Researcher: The target is a DUF1844 domain-containing protein from Verrucomicrobiota, and the binder is a nanobody of 125 residues. Residues are numbered sequentially along each chain, not by an antibody scheme.
Target sequence: MPSADPRFNDFVLLQAQNAGLFLGQLPNPATGERSVNLRAARSVIDSLEMLEAKTAGNLTEIEQKLLGTALANLRPLYEKASHD
Starting nanobody: QVQLVESGGGLVQTGGSLRLSCAASGRTFETYAMGWFRQAPGKEREFVSSITAVLSFTFYANSVKGRFTISRDNAKNTVYLQMNSLKAEDTAVYYCAAAGLGRFRLEEPETYDYWGQGTQVTVSS

Backbone model:
Amino acid sequence: MPSADPRFNDFVLLQAQNAGLFLGQLPNPATGERSVNLRAARSVIDSLEMLEAKTAGNLTEIEQKLLGTALANLRPLYEKASHD
Amino acid sequence: QVQLVESGGGLVQTGGSLRLSCAASGRTFETYAMGWFRQAPGKEREFVSSITAVLSFTFYANSVKGRFTISRDNAKNTVYLQMNSLKAEDTAVYYCAAAGLGRFRLEEPETYDYWGQGTQVTVSS
């Protein structure tokens, strides 16, 4: 049975935060400004998708749910930003 | 420079409900993860609930899971804690806390940069 690793959840949350910033979902805390960087956002989503594939069968239920939920939320935000 | 002010505490019977609010002053509230902690007399401050800035992921201590709900309203710079099915052991001072971007382990008080003054919740049986 897979064992939990809290660093996994920390990493997924960090990447979701970075993608949120790149998709204009949060202002940059240093400048207060929102911006969109689709190339950087795509890179984060690709990395999370790679991680999901490489960890299949080796995540706890909580870990899988966090990663899956992050991707399920980020993909539509990316698609919306990419069609503007 | 975030200032946090809790409200909504009070005296309630076992099985009752309260809704706590935490109003934040300052810009960029939406970039903070928010947490609720509580401290009963003679005990260490303990984690109750947290909500992330990005995608509003929520976390709960096992002792409150299913009874308490954290939410945030970024337009009002406010985080809420809906407390249902209250028990005597929920009696404590409840504190709101805020953590900047890049902070994780949101169940740990050391993660949070800013703290409110607290609001008393008393549950009588």

Researcher: Where on the target does the nanobody sit?

Modeller: It sits on a largely greasy surface. Target helices supply Leu13, Leu14, Ala16, Gln17, Leu21, Leu66, Ala70, Leu74 and Leu77, and a neighbouring loop adds Leu26, Pro27, Pro29 and Arg34. Charge is sparse, with Asp10 at one edge and Arg34 at another. In the starting model, binder CDR2 covers the helices through Val54, Leu55 and Phe57, CDR3 adds Leu101 and Phe104, and CDR1 reaches the loop through Glu30 and Thr31. Structures and outcomes here are all computed; no binding has been measured.

Researcher: The first step joins a CDR1 substitution to a CDR2 one: E30Y + F59H. How does the pair fare?

Modeller: The modelled interaction gets weaker, so the starting design remains the parent. There, Glu30 rests against target Pro27 and forms a salt bridge with target Arg34, while Phe59 only grazes Leu13. The variant's placement is too uncertain to read new contacts. Tyrosine has no negative charge to offer Arg34, which may contribute, but the two substitutions can't be separated.

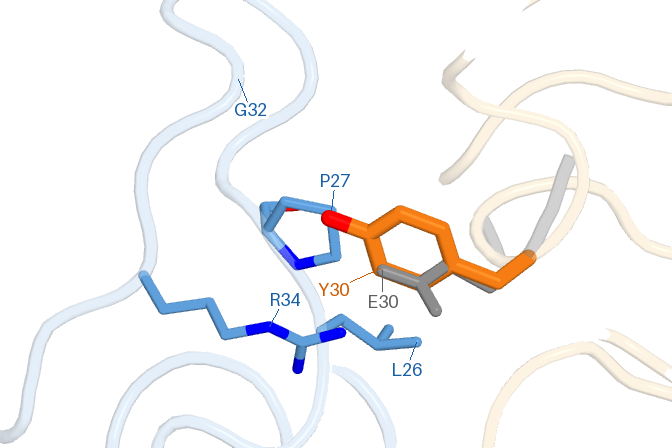
E30Y in orange over the old glutamate in gray, with target residues Leu26, Pro27, Gly32 and Arg34 in blue. Dashes in these pictures mark polar contacts in a single prediction; the text goes by what most predictions agree on, which may be fewer bonds.

Researcher: Next is a single substitution in the middle of CDR2, V54F. What does it do?

Modeller: It is predicted to be strongly advantageous, and it becomes the parent. Val54 touches target Ala16, Gln17 and Leu26. Phe54 keeps all three and adds Gly20, Gln25 and Leu74, although neighbouring Leu55 gives up its own contact with Leu74. The likely reason is size: a large aromatic side chain covers more of this greasy surface than valine can.

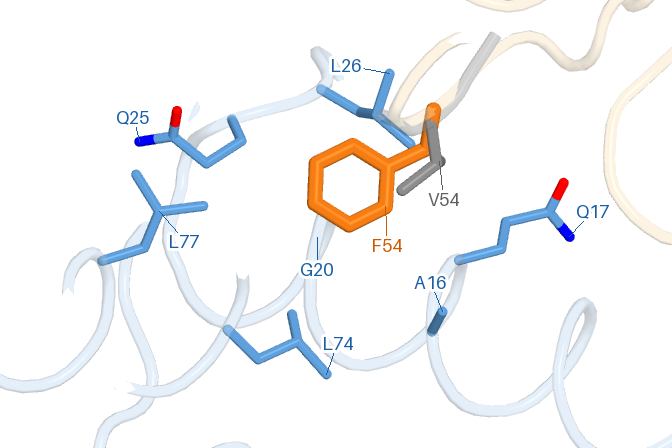
V54F beside target residues Ala16, Gln17, Gly20, Gln25, Leu26, Leu74 and Leu77.

Researcher: With Phe54 in the parent, consider F57Y + R105S, one substitution in CDR2 and one in CDR3.

Modeller: This pair is expected to be a weaker binder, and the parent stays. Tyr57 keeps the contacts of Phe57 with target Leu13, Leu66, Thr69 and Ala70, and its side chain adds hydrogen bonds to the backbone of Leu66 and Ala70. Ser105 gives up Arg105's contact with Pro6 but hydrogen-bonds to Asp10. On paper the contacts look no poorer, so they don't explain the drop, and neither substitution can be singled out.

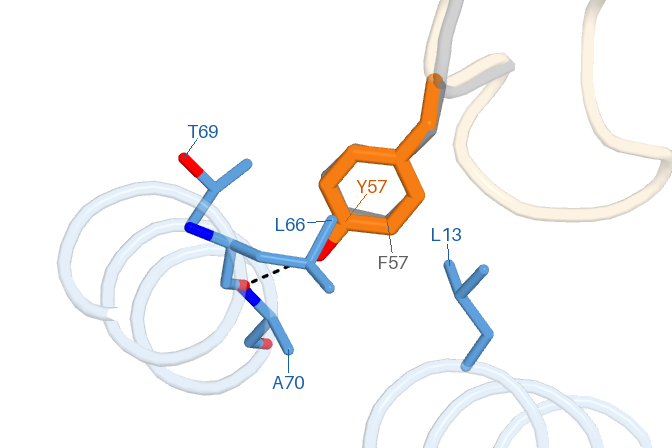
F57Y beside target residues Leu13, Leu66, Thr69 and Ala70.

Researcher: What about F54V + L55N, two neighbours in CDR2?

Modeller: The modelled interaction gets weaker, and the parent is unchanged. The nanobody also settles differently on the target, so contacts can't be compared one for one. Phe54's broad contact shrinks to Leu13, Leu14 and Gln17 for Val54, and Asn55 merely grazes Gln17 where Leu55 rests on Asn73. Less greasy bulk at both positions probably matters, though their shares are unknown.

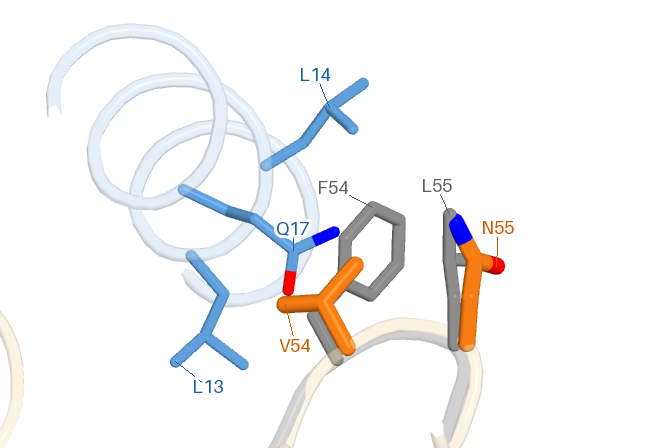
F54V and L55N, with the old binder laid onto the new placement, beside target residues Leu13, Leu14 and Gln17.

Researcher: And F54I + R105K, pairing CDR2 with CDR3?

Modeller: It is predicted to be severely damaging, so the parent holds. Ile54 keeps target Ala16, Gln17, Gly20 and Leu26 but loses Gln25 and Leu74. Lys105 exchanges Arg105's contact with Pro6 for a salt bridge with Asp10. That new charge pairing evidently doesn't make up for whatever is lost, but the step alone can't say which substitution does the harm.

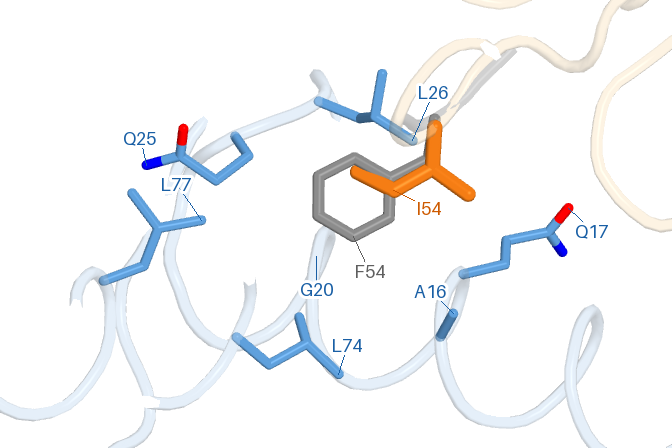
F54I beside target residues Ala16, Gln17, Gly20, Gln25, Leu26, Leu74 and Leu77.

Researcher: Turning to CDR3 alone, what happens with L101V?

Modeller: The variant is expected to be a weaker binder, and the parent stays. Leu101 lies against target Gln17, Leu21, Leu26 and Pro29; Val101 keeps only Pro29. Phe54 gains Leu77 and the backbone of Arg105 gains a hydrogen bond to Asp10, yet neither offsets the change. Valine is probably too small to fill the space leucine occupies.

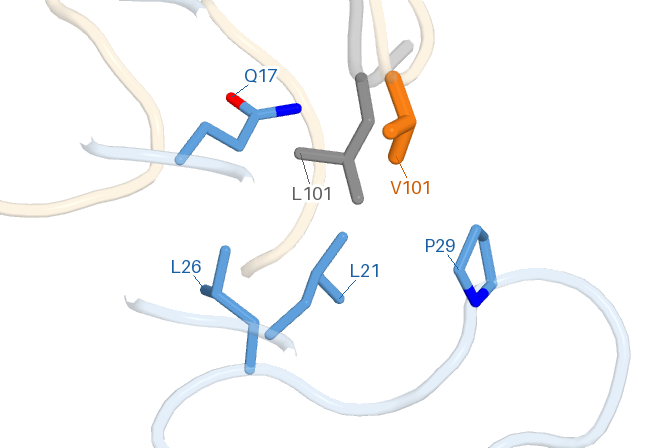
L101V beside target residues Gln17, Leu21, Leu26 and Pro29.

Researcher: The adjacent residue comes next: G102D.

Modeller: It is predicted to be tolerated, with no real change, so the parent is kept. Gly102 only grazes target Gln17, and Asp102 has no steady contact at all. Around it, the backbone of Leu101 gains a hydrogen bond to Gln17, while Leu101 loses Leu21 and Phe104 loses Asp10. With so little resting on the side chain at 102, a near-neutral result is plausible.

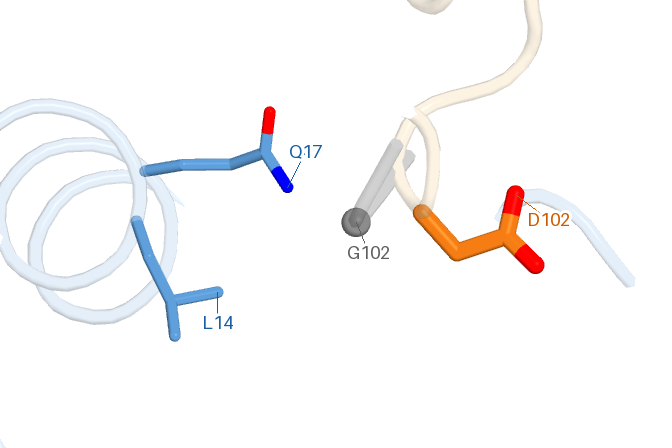
G102D beside target residues Leu14 and Gln17.

Researcher: Back to position 54 in CDR2, this time with F54H.

Modeller: The modelled interaction gets weaker, and Phe54 remains in the parent. The side chain of His54 hydrogen-bonds to the backbone of target Ala16 and still touches Gly20, Gln25 and Leu26, but contact with Gln17 and Leu74 disappears. Histidine is a ring too, but a smaller and more polar one, which probably suits this greasy surface less well.

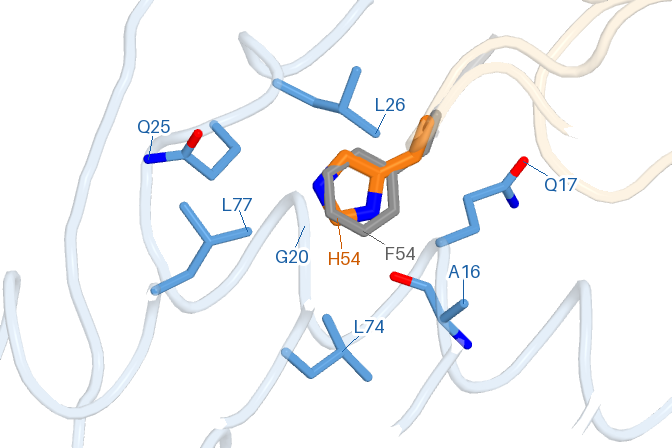
F54H beside target residues Ala16, Gln17, Gly20, Gln25, Leu26, Leu74 and Leu77.

Researcher: What does R105F do, on its own in CDR3?

Modeller: It is predicted to be damaging, and the parent stays. Arg105 rests on target Pro6. Phe105 leaves it and turns to Asp10, touching it and forming a hydrogen bond through its own backbone. A plausible reason is that phenylalanine removes a positive charge close to an acidic residue.

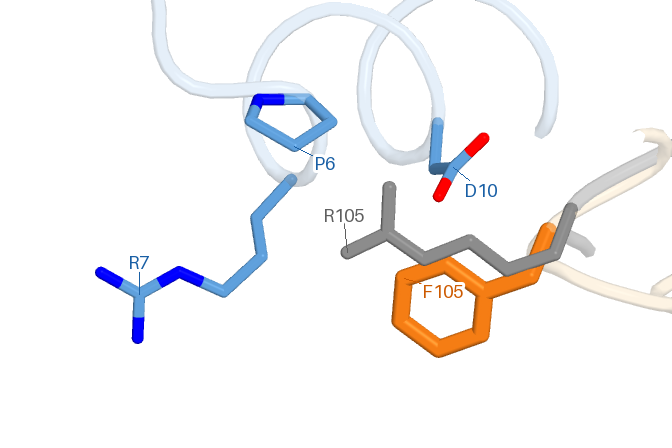
R105F beside target residues Pro6, Arg7 and Asp10.

Researcher: Then two CDR2 substitutions together, L55P + F59I?

Modeller: The pair comes out level with the parent, which is therefore retained. Pro55 keeps Leu55's contact with target Asn73 and adds Ala70, whereas Ile59 loses Phe59's contact with Leu13. Nearby, Phe54 swaps Gln17 for Leu77, and Phe57 gains Lys65 but loses Leu13 and Ala70. Gains and losses seem to balance, though the step can't show whether each substitution is neutral by itself.

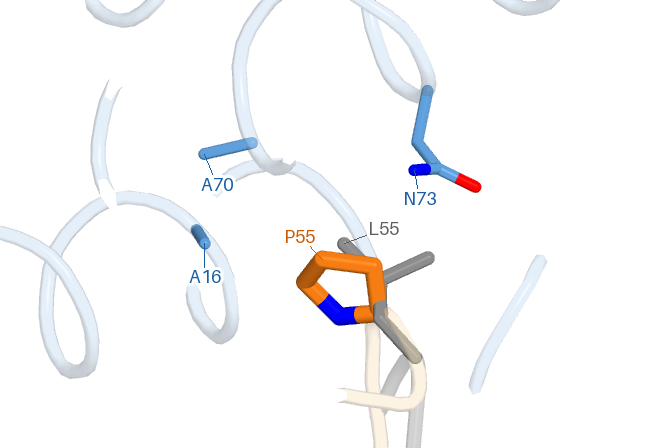
L55P beside target residues Ala16, Ala70 and Asn73.

Researcher: F54I now appears without a partner. What is its effect?

Modeller: It is expected to be a much weaker binder, and the parent stands. Ile54 again holds on to target Ala16, Gln17, Gly20 and Leu26 and misses Phe54's contacts with Gln25 and Leu74. So this substitution is enough for a large predicted loss without any change at 105. Isoleucine is just as greasy in character, so the missing aromatic bulk is the likelier problem.

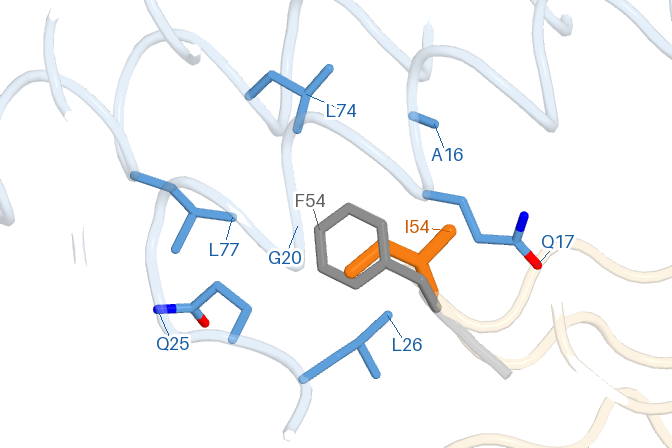
F54I as a single substitution, beside target residues Ala16, Gln17, Gly20, Gln25, Leu26, Leu74 and Leu77.

Researcher: What if the next CDR2 residue gains a positive charge, through L55R?

Modeller: That is predicted to be tolerated: the outcome is about even, and the parent doesn't change. Leu55 touches target Asn73, while Arg55 has no steady partner, and the nanobody settles differently on the target. A long, charged side chain can perhaps stay in solvent at little cost, but the contacts don't really explain the result.

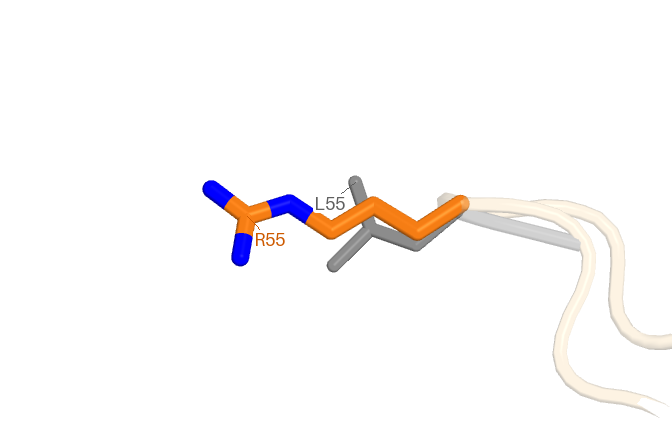
L55R, with the old binder laid onto the new placement; no target residue is close enough to be drawn.

Researcher: In CDR3, how does F104Y compare?

Modeller: The modelled interaction holds steady, and the parent is kept. Phe104 touches target Asp10 and Leu14; Tyr104 retains Asp10 only. Elsewhere, Phe54 trades Gln17 for Leu77. Tyrosine is close to phenylalanine in size and is also aromatic, which fits a small effect.

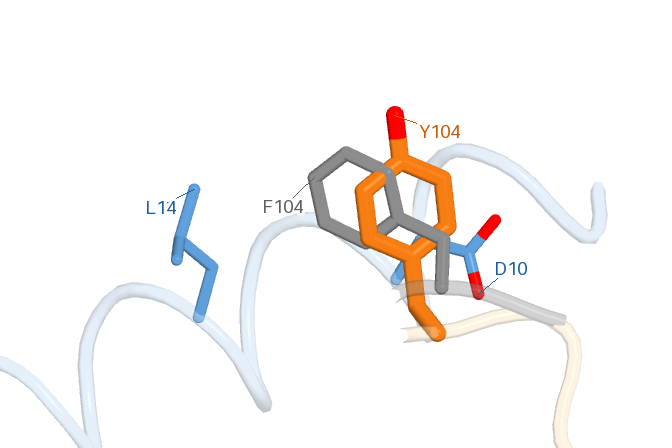
F104Y beside target residues Asp10 and Leu14.

Researcher: And A53P, just before Phe54 in CDR2?

Modeller: It is predicted to be advantageous, and it joins V54F in the parent. Ala53 only grazes target Leu26, whereas Pro53 rests against Gln17. Phe54 lets go of Gln17 and reaches Leu77, and Leu55 gains Ala70. Proline's larger side chain offers more surface than alanine's, and the neighbouring contacts spread over more of the helices, which probably helps.

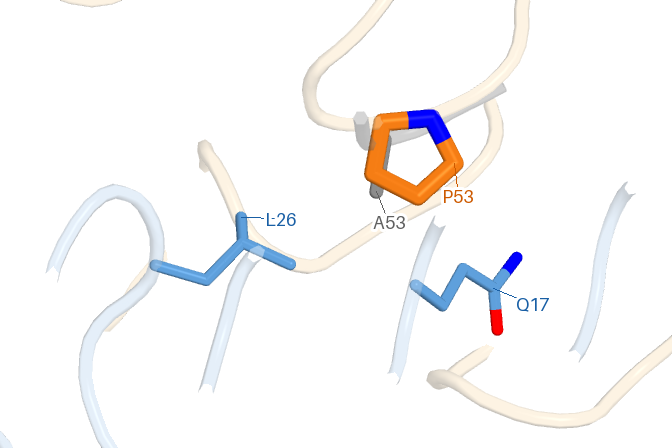
A53P beside target residues Gln17 and Leu26.

Researcher: With Pro53 and Phe54 both in the parent, consider L101F + F104R in CDR3.

Modeller: The pair is expected to be a stronger binder, and both substitutions carry into the parent. Phe101 keeps Leu101's contacts with target Gln17, Leu21 and Pro29 and drops Leu26, which Thr31 in CDR1 picks up. Arg104 gives up Leu13 and Leu14 but stays against Asp10, where its positive charge may be welcome. Which substitution brings the gain is not resolved.

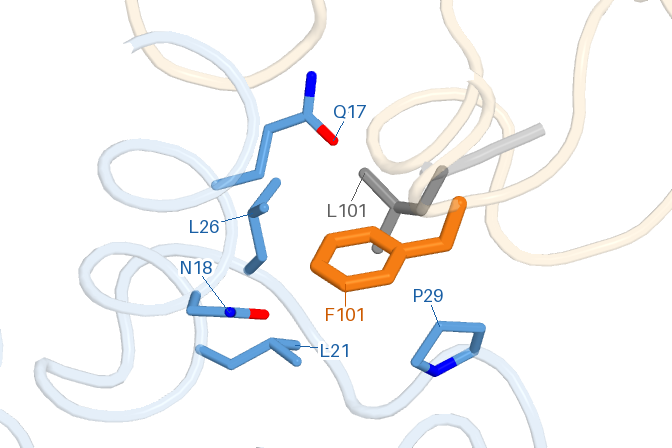
L101F beside target residues Gln17, Asn18, Leu21, Leu26 and Pro29.

Researcher: Now the new arginine itself: R104P?

Modeller: The prediction is essentially unchanged, so the parent keeps Arg104. Pro104 still touches target Asp10, and Thr31 loses Leu26. Since an uncharged residue does about as well here, a positive charge at 104 doesn't appear essential.

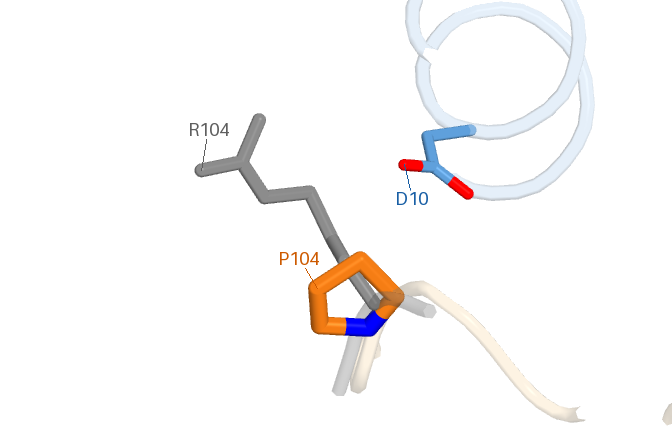
R104P beside target residue Asp10.

Researcher: What about E30W + P53T, spanning CDR1 and CDR2?

Modeller: This pair is predicted to be severely damaging, and the parent stays. Trp30 still covers target Pro27 but loses Glu30's salt bridge with Arg34. Thr53 only grazes Gln17 and Leu26, where Pro53 rests firmly on Gln17. Contacts from Thr28 to Pro27 and from Thr31 to Leu26 also vanish. Losing the negative charge opposite Arg34 is a likely factor, but the blame can't be divided.

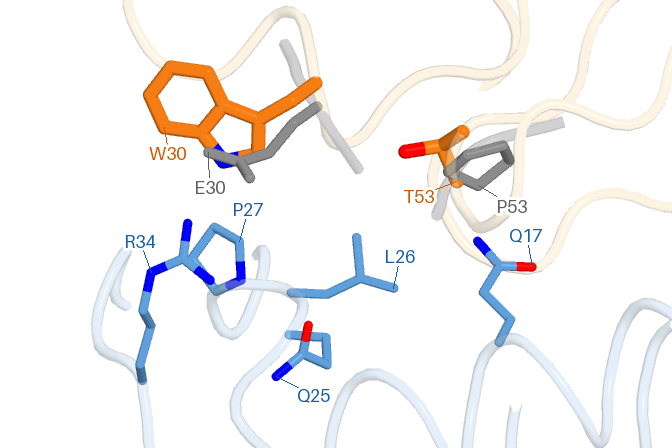
E30W and P53T beside target residues Gln17, Gln25, Leu26, Pro27 and Arg34.

Researcher: And L55D in CDR2?

Modeller: The modelled interaction gets weaker, so the parent is unchanged. Leu55 lies against target Ala70 and Asn73; Asp55 merely grazes Ala16 and Asn73. A small, negatively charged side chain is probably a poor replacement for leucine beside these helices.

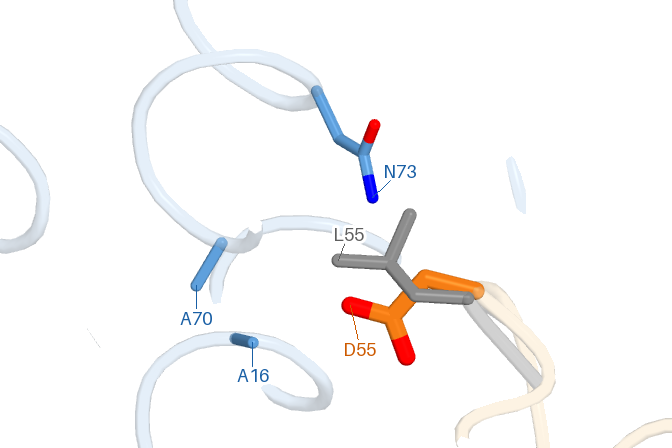
L55D beside target residues Ala16, Ala70 and Asn73.

Researcher: That is the last step. Which design stands as the overall best?

Modeller: The parent carrying V54F, A53P, L101F and F104R. It is expected to be a far stronger binder than the starting design.
Final nanobody: QVQLVESGGGLVQTGGSLRLSCAASGRTFETYAMGWFRQAPGKEREFVSSITPFLSFTFYANSVKGRFTISRDNAKNTVYLQMNSLKAEDTAVYYCAAAGFGRRRLEEPETYDYWGQGTQVTVSS

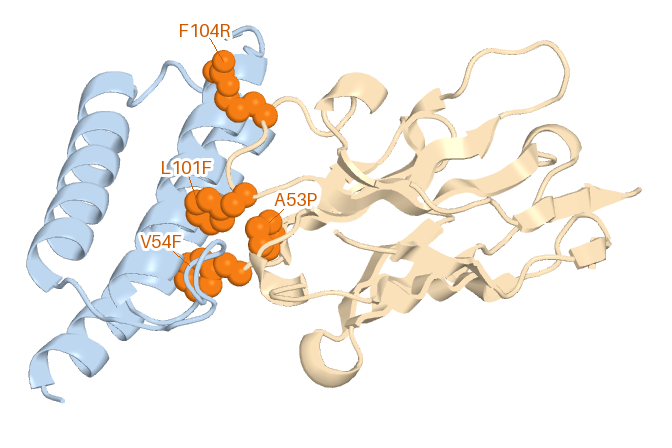
The whole final complex, with the target in pale blue, the binder in pale orange and the side chains that differ from the start as orange spheres.

Researcher: What, then, does this target want from a binder?

Modeller: Above all, the predictions favor a large aromatic at 54 in CDR2. Phenylalanine there spans target Ala16, Gly20, Gln25, Leu26, Leu74 and Leu77, while isoleucine alone is heavily penalized and histidine also falls short. Proline at 53 supports it against Gln17.

Researcher: And the rest of CDR2?

Modeller: Phe57 covers Leu13, Leu66, Thr69 and Ala70 and is best left alone, though its only variant comes with a change at 105. Position 55 is more forgiving: leucine serves well, arginine is tolerated, and so is proline alongside F59I, but aspartate is best avoided.

Researcher: What about the other two loops?

Modeller: In CDR3, position 101 wants greasy bulk. Valine is too little, and phenylalanine does well, though only in company with F104R. Position 104 is permissive, and 102 tolerates aspartate. Arginine is the safest choice at 105, where it forms a salt bridge with Asp10 in the final model; phenylalanine is unfavorable there, while serine and lysine are tried only in pairs. In CDR1, keep Glu30 for its salt bridge with Arg34. Both steps that remove it are predicted to weaken binding, although each also changes another residue. The overall pattern is broad, greasy contact at the centre, with matched charges at the edges.